Side-chain preferences of a minibinder against cysteine dioxygenase

The target was a cysteine dioxygenase from Pseudonocardiaceae, possibly a single domain of the protein. Its site comprised an exposed β-strand, a neighboring helix and the surrounding loops. All structures and binding effects described here were computed, and none was measured.

Target sequence: MFAVPENTVALAAAPEVKHPARIAIEYALDRDRWRNQLRYDPAERFSVLLDRTDDHEIWLMSWLPGQSTDLHDHGSATGAFTIVSGVLTEQVMRTGDTLHLRPGQSRVFAPHYVHQVANQGADPAVSIHVYRATREMRTYP

Starting binder, 67 residues: MKIRKFYLKKFDVAAFKIEDGDETKYIIEFIDEGFTKYYGAEVDGDNFTLSKIVADTFEEVLKKVLQ

Predicted structure:
Amino acid sequence: MFAVPENTVALAAAPEVKHPARIAIEYALDRDRWRNQLRYDPAERFSVLLDRTDDHEIWLMSWLPGQSTDLHDHGSATGAFTIVSGVLTEQVMRTGDTLHLRPGQSRVFAPHYVHQVANQGADPAVSIHVYRATREMRTYP
Amino acid sequence: MKIRKFYLKKFDVAAFKIEDGDETKYIIEFIDEGFTKYYGAEVDGDNFTLSKIVADTFEEVLKKVLQ
């Protein structure tokens, strides 16, 4: 194997829980999981919880032109979202760059990442968002 | 060409950094219920975007990313 240490890949501390990005991609590809819950709300960004498991929250969101999130973070957990249709933009706070995310692309973000996502285009957008279940309800040892 | 595998703890994901000449490329590995998939990725600061480039083996995705 290329530059991997001889005796192991250093993944021993990480649990074998499916990554939020993999879940987001699976949901995006399986339209039956969300198509009947898809709505568009002219007043504000639409969102609906598709499922909650012990490990993850899975959301469907739609964005009419001009709709955006407020700046926010997701606490101590990593998360991801996948573009189903349309184009979304994200302001990258550390670099100041603006990303354009198109169907089939997935954004993966670290804990405590502060971001704003918007539809700056002319067409509606749809995305699937997955967050690991928060650990905020756990007492630290 | 240099290829280094590492674990991105804050994202909870395994990754490969590929340095080929002046170019740097990234591949993200997902292990899921007894199978593995590989995605090309673009890094921007502390986060990344998975591209549409995907394959079931490292060799296949590497060829696509280098094209």

In the starting model, the binder's fifth strand paired with the target, with F48 and L50 making backbone hydrogen bonds to target V108 and S106. Binder F11 rested against target V108, F109 and A110, while binder F30, D32 and Y39 met the helix and the loop before it. Each candidate was made from, and compared with, the best design so far, called the reference.

D32Q was predicted to impair binding. In the reference, this loop aspartate lay against target K18 and formed a salt bridge with target R22. The variant could not be placed reliably, but loss of a negative charge beside two basic residues was a plausible cause.

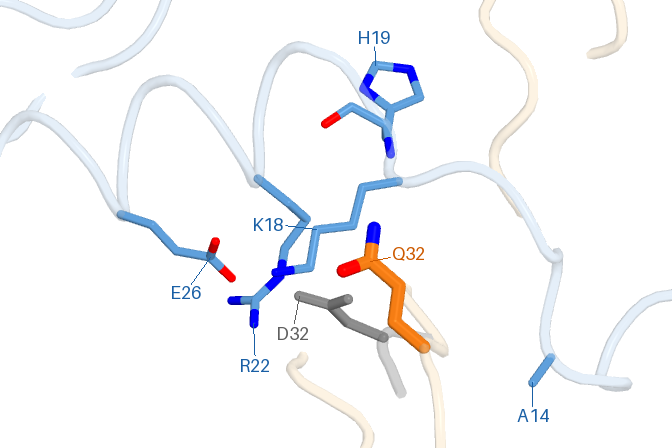
D32Q near target K18, H19 and R22, with the old side chain in gray, the new one in orange and target residues in blue. In every panel, a dashed line is a polar contact in that particular model; the description keeps to bonds found in a majority of the models.

The calculation disfavored F30V/E33R. Binder F30, on the third strand, covered target H19 and A21, whereas loop residue E33 only grazed target K18. Valine may have left a gap, and arginine added positive charge near a basic patch, but no dependable pose emerged and the two effects were not separated.

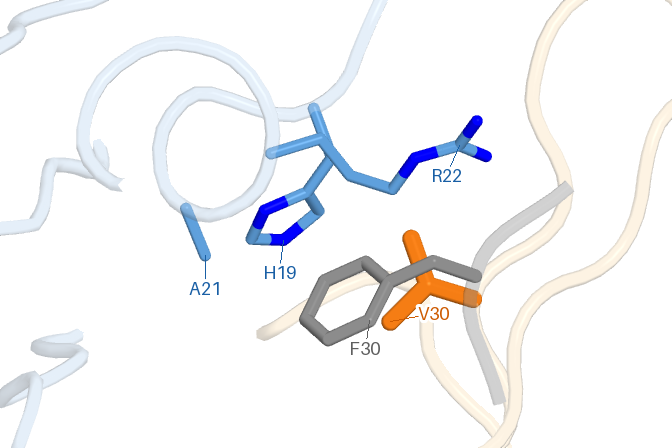
F30V beside target H19, A21 and R22.

With A14Y/L50Q, predicted affinity fell sharply. Binder A14, on the second strand, had no persistent target contact, while L50 sat against target S106 and V108. A polar amide would probably suit that position poorly, although the binding mode was uncertain and the bulky tyrosine might also have contributed.

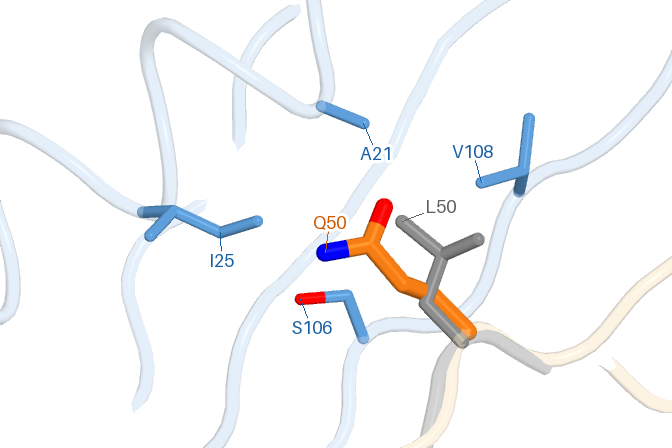
L50Q laid onto the earlier design's pose, with target A21, I25, S106 and V108.

Y39I was expected to be a weaker binder. The tyrosine extended from the fourth strand to I25 on the target helix. Isoleucine is hydrophobic but shorter and may not have spanned that distance, an inference left unchecked because the model gave no reliable arrangement.

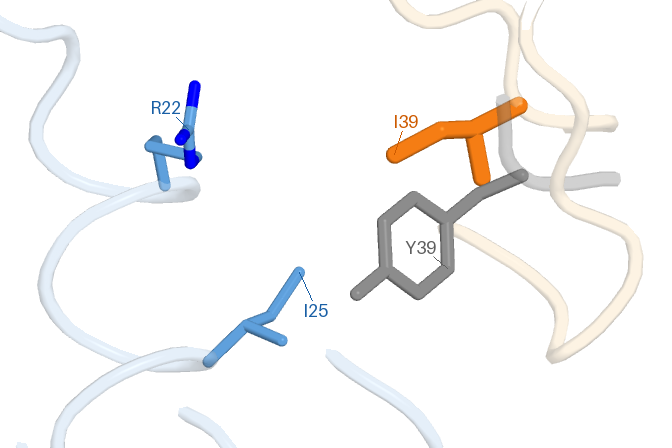
Y39I with target R22 and I25.

L50N was strongly disfavored by the calculation. As with the glutamine candidate, the complex was poorly defined, but here the mutation stood alone. Asparagine can in principle make the same backbone bond to target S106, so the result suggested a need for leucine's nonpolar surface against target V108.

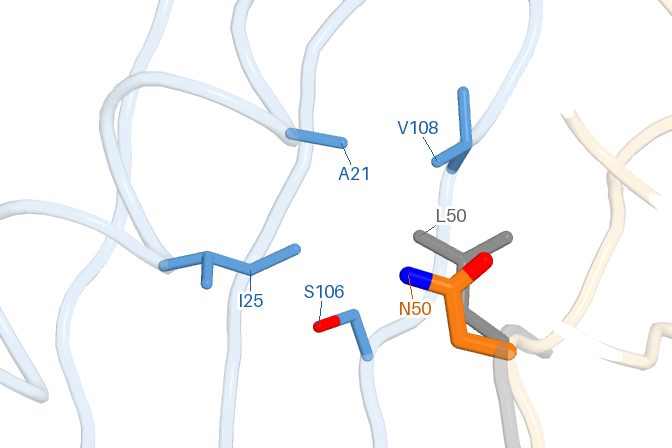
L50N among target A21, I25, S106 and V108.

Predicted affinity rose with K52S, which became the reference. The loop lysine had contacted target G104 and hydrogen-bonded to the backbone of target P103, whereas serine only brushed G104. Elsewhere, binder Y39 gained packing and a hydrogen bond with target R22, and binder K5 left target V9. The smaller residue may have let the binder settle against the helix.

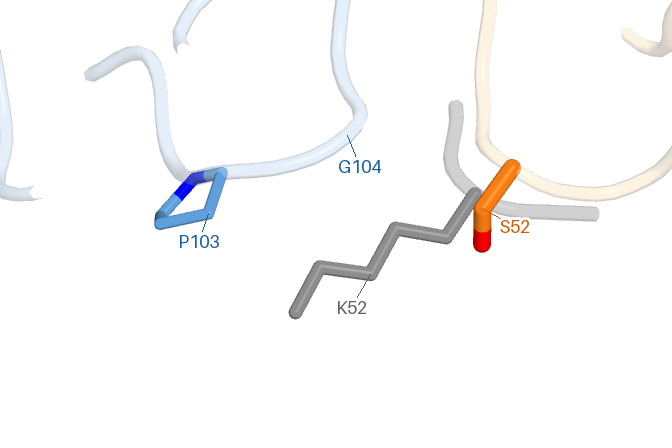
K52S next to target P103 and G104.

F48L was predicted to impair binding and was set aside. Leucine kept the strand pairing and side-chain contact with target V108, and its backbone bonded to target R107, but the pose shifted. Despite some new contacts, binder F11, F30 and D32 lost their packing with target F109, A21 and K18, respectively, which may have accounted for the cost.

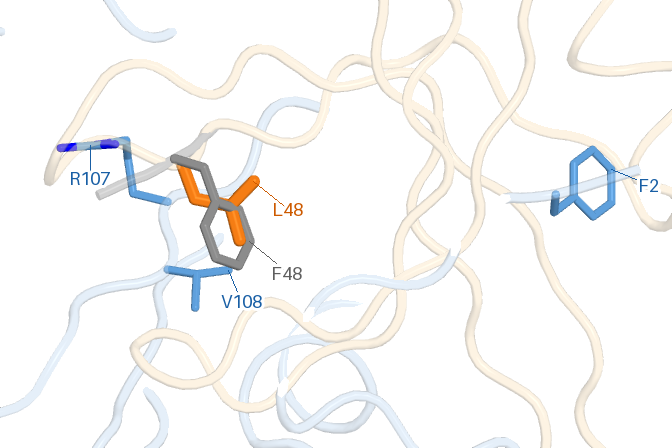
F48L with target F2, R107 and V108.

The calculation favored F11L/F35P, and both loop mutations were carried forward. L11 retained the backbone bond to target H19 and contact with target F109 and A110, but not V108. F35 had only skimmed target R22 and E26, whereas the proline backbone accepted a hydrogen bond from R22. In the shifted pose, binder D32 bonded to the backbone of target H19 and escaped the like-charged E26, while binder Y39 lost R22. Proline may have stiffened the loop usefully, but neither mutation was tested alone.

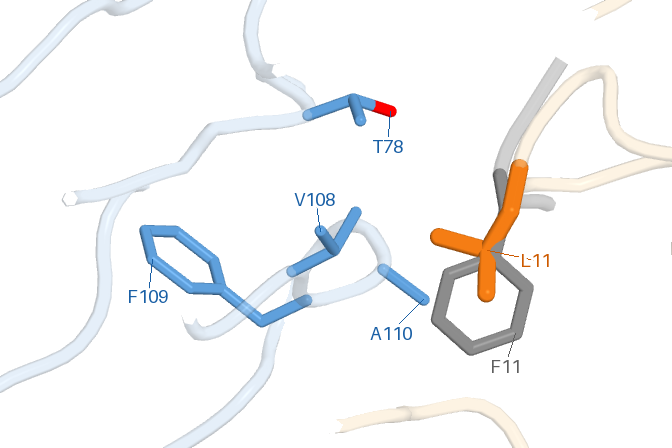
F11L near target T78, V108, F109 and A110.

F30Y caused a large fall in predicted affinity. The phenylalanine had fitted against target H19, A21 and R22, and the variant had no trustworthy pose. Since tyrosine adds only a hydroxyl, the site probably lacked either room or a hydrogen-bond partner for it.

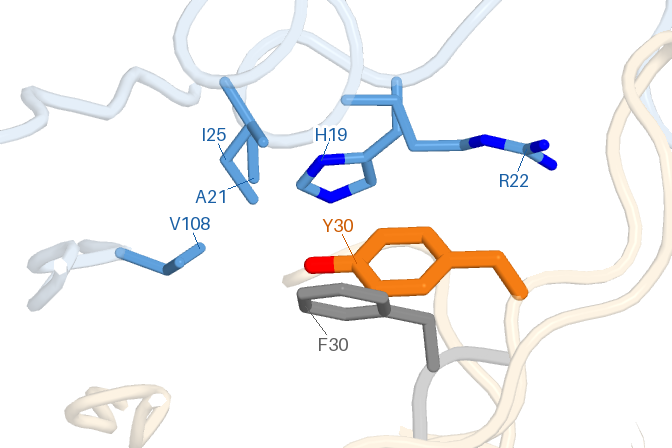
F30Y among target H19, A21, R22 and I25.

F48L, now made in the reference containing L11 and P35, was predicted to improve binding and was kept. Leucine preserved the phenylalanine's contacts with target R107 and V108, and binder L11 now reached V108 as well. Positions 11 and 48 converged on the same valine, so the reversal suggested that the preferred size at one depended on the other, or on the altered pose.

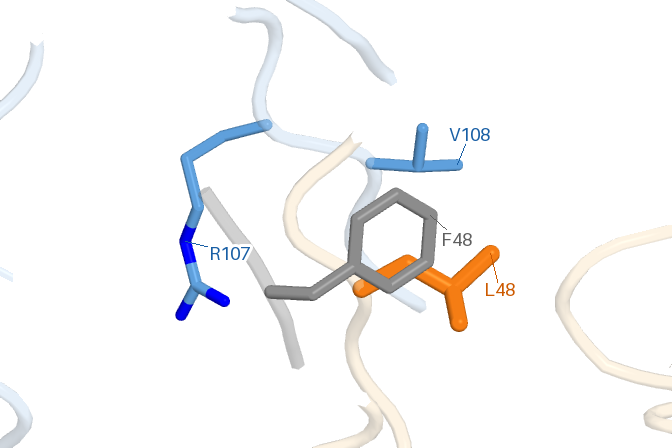
F48L beside target R107 and V108.

K5Y/F30H was expected to be a much weaker binder. K5, on the first strand, no longer engaged the target consistently, whereas F30 lay against the helix. No reliable complex was obtained. The more polar histidine was the likelier cause, given the other results at position 30, although a role for Y5 could not be excluded.

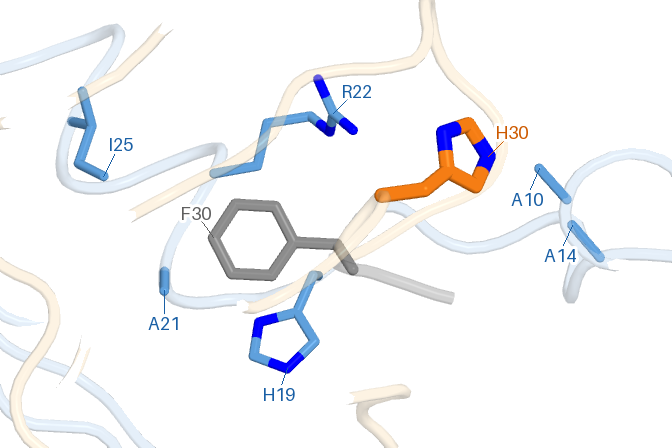
F30H laid onto the earlier design's pose, with target H19, A21, R22 and I25.

L11H/S52T left predicted affinity essentially unchanged, and the reference stood. H11 kept the backbone bond to target H19 and touched target V108 and F109 but not A110, while T52 met target G104 more fully. Target R107 exchanged a salt bridge with binder D44 for a hydrogen bond with binder N47. These gains and losses may have balanced.

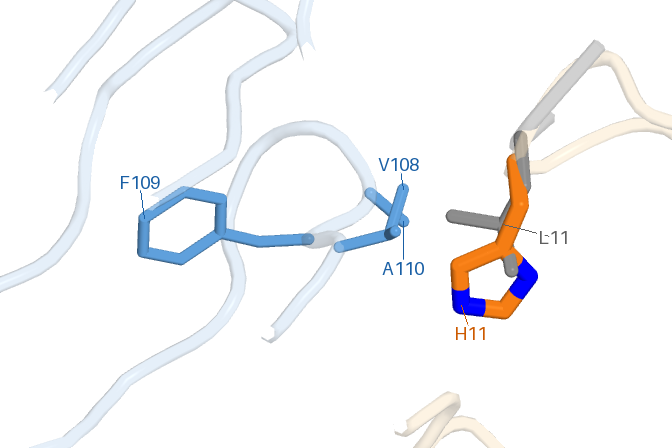
L11H with target V108, F109 and A110.

K5L was disfavored by the calculation. Neither lysine nor leucine made lasting contact with the target from this first-strand position, so the contacts did not explain the result.

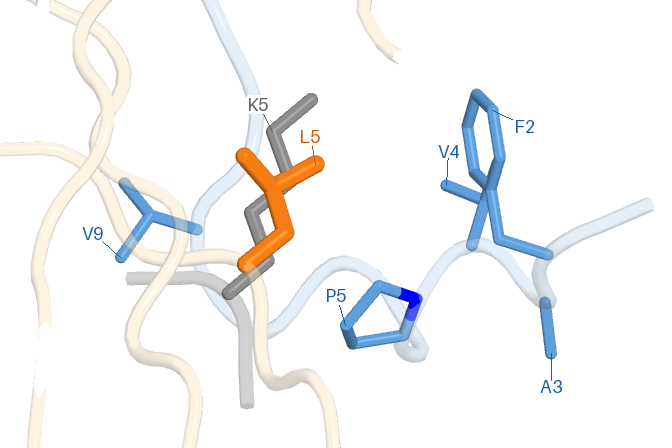
K5L with target F2, V4, P5 and V9.

R4F/L48Q was predicted to impair binding severely. Binder position 4, on the first strand, stayed off the interface with either residue. Q48 retained the backbone pairing with target V108 but lost the side-chain packing there and the bond to target R107. This pointed to a need for nonpolar contact at position 48, although L48Q was not isolated.

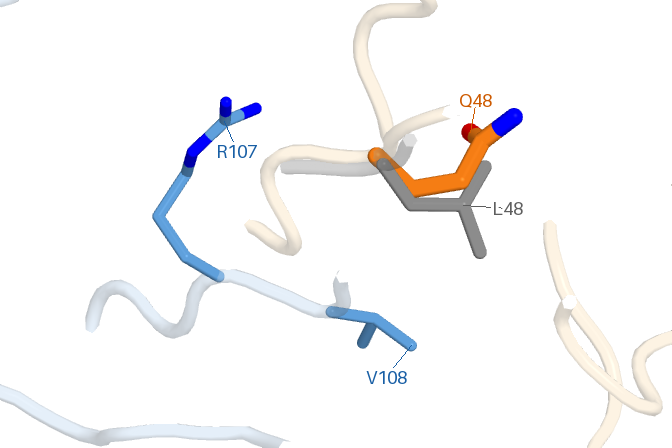
L48Q next to target R107 and V108.

F16K made no appreciable difference to predicted binding and was not retained. Neither side chain at this second-strand position held a stable target contact. A backbone bond between binder E33 and target P15 disappeared, apparently at little cost.

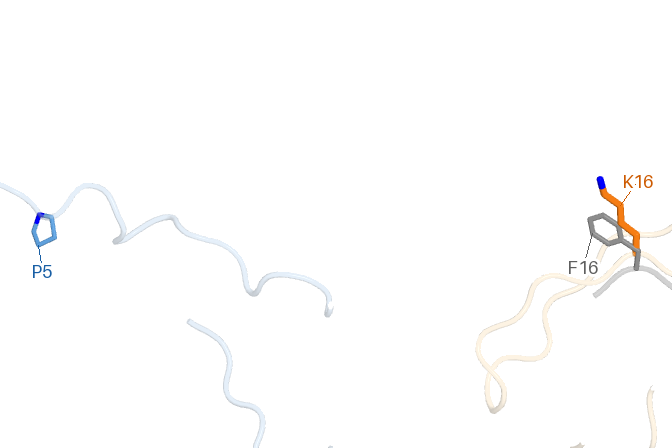
F16K with target P5.

Predicted affinity dropped steeply with D32F. The aspartate had nestled against target K18, H19 and R22, bonding to the H19 backbone and pairing with the R22 charge. Phenylalanine engaged only R22, through packing and its own backbone, and binder F30 lost contact with that arginine. Together with D32Q, this suggested that neither an amide nor a ring could replace the carboxylate.

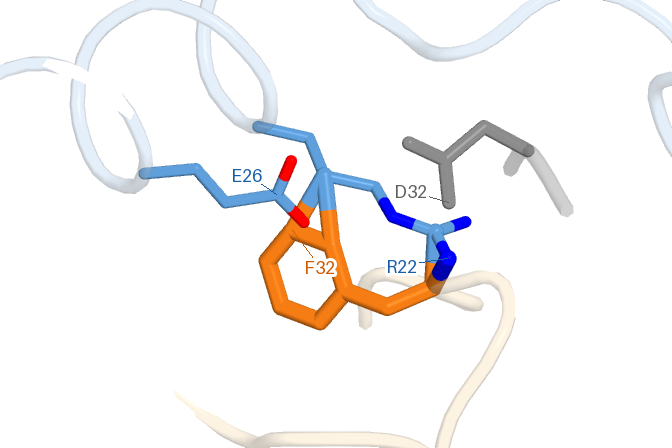
D32F with target R22 and E26, the old binder laid onto the new pose.

D12G/N47S was expected to be a stronger binder and became the reference. On the second strand, glycine gave up a salt bridge with target R132 and lightly touched target H19. On the fifth, serine stayed against target F109 and Y113 but bonded to target R107 instead of the A110 backbone. Binder D46 gained a backbone bond with A110 and a salt bridge with target R94, while binder D44 lost its bridge to R107 and approached the like-charged target D97. A better seating of D46 may have outweighed the losses, but the gain could not be assigned to either mutation.

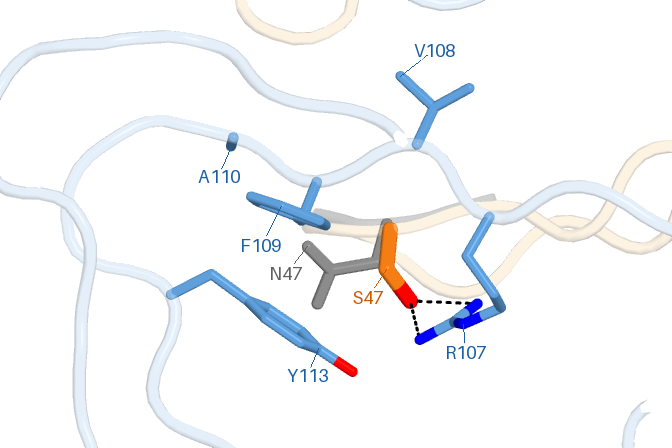
N47S among target R107, F109, A110 and Y113.

This candidate, F11L/D12G/F35P/N47S/F48L/K52S relative to the start, was the best overall and was predicted to bind far better than the starting design.

Final binder: MKIRKFYLKKLGVAAFKIEDGDETKYIIEFIDEGPTKYYGAEVDGDSLTLSSIVADTFEEVLKKVLQ

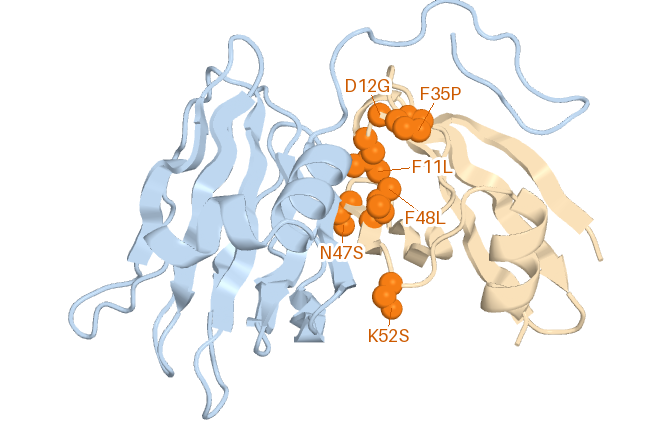
The final complex, with the target in pale blue, the binder in pale orange and side chains that differ from the start as orange spheres.

Overall, the predictions favored a binder that paired with the target strand at S106 and V108 and covered V108 with nonpolar side chains. Leucine served at binder positions 48 and 50, although at 48 it surpassed phenylalanine only once L11 and P35 were present. Against the helix, the preferred binder residues were phenylalanine at 30, tyrosine at 39 reaching target I25, and aspartate at 32 engaging target H19 and R22. Serine was favored at binder position 52, as were the pairs L11/P35 and G12/S47, while positions 11, 16 and 52 tolerated some variation. The predictions argued against polar amides at 48 and 50, smaller or more polar residues at 30, isoleucine at 39, leucine at 5, and removal of the negative charge at 32.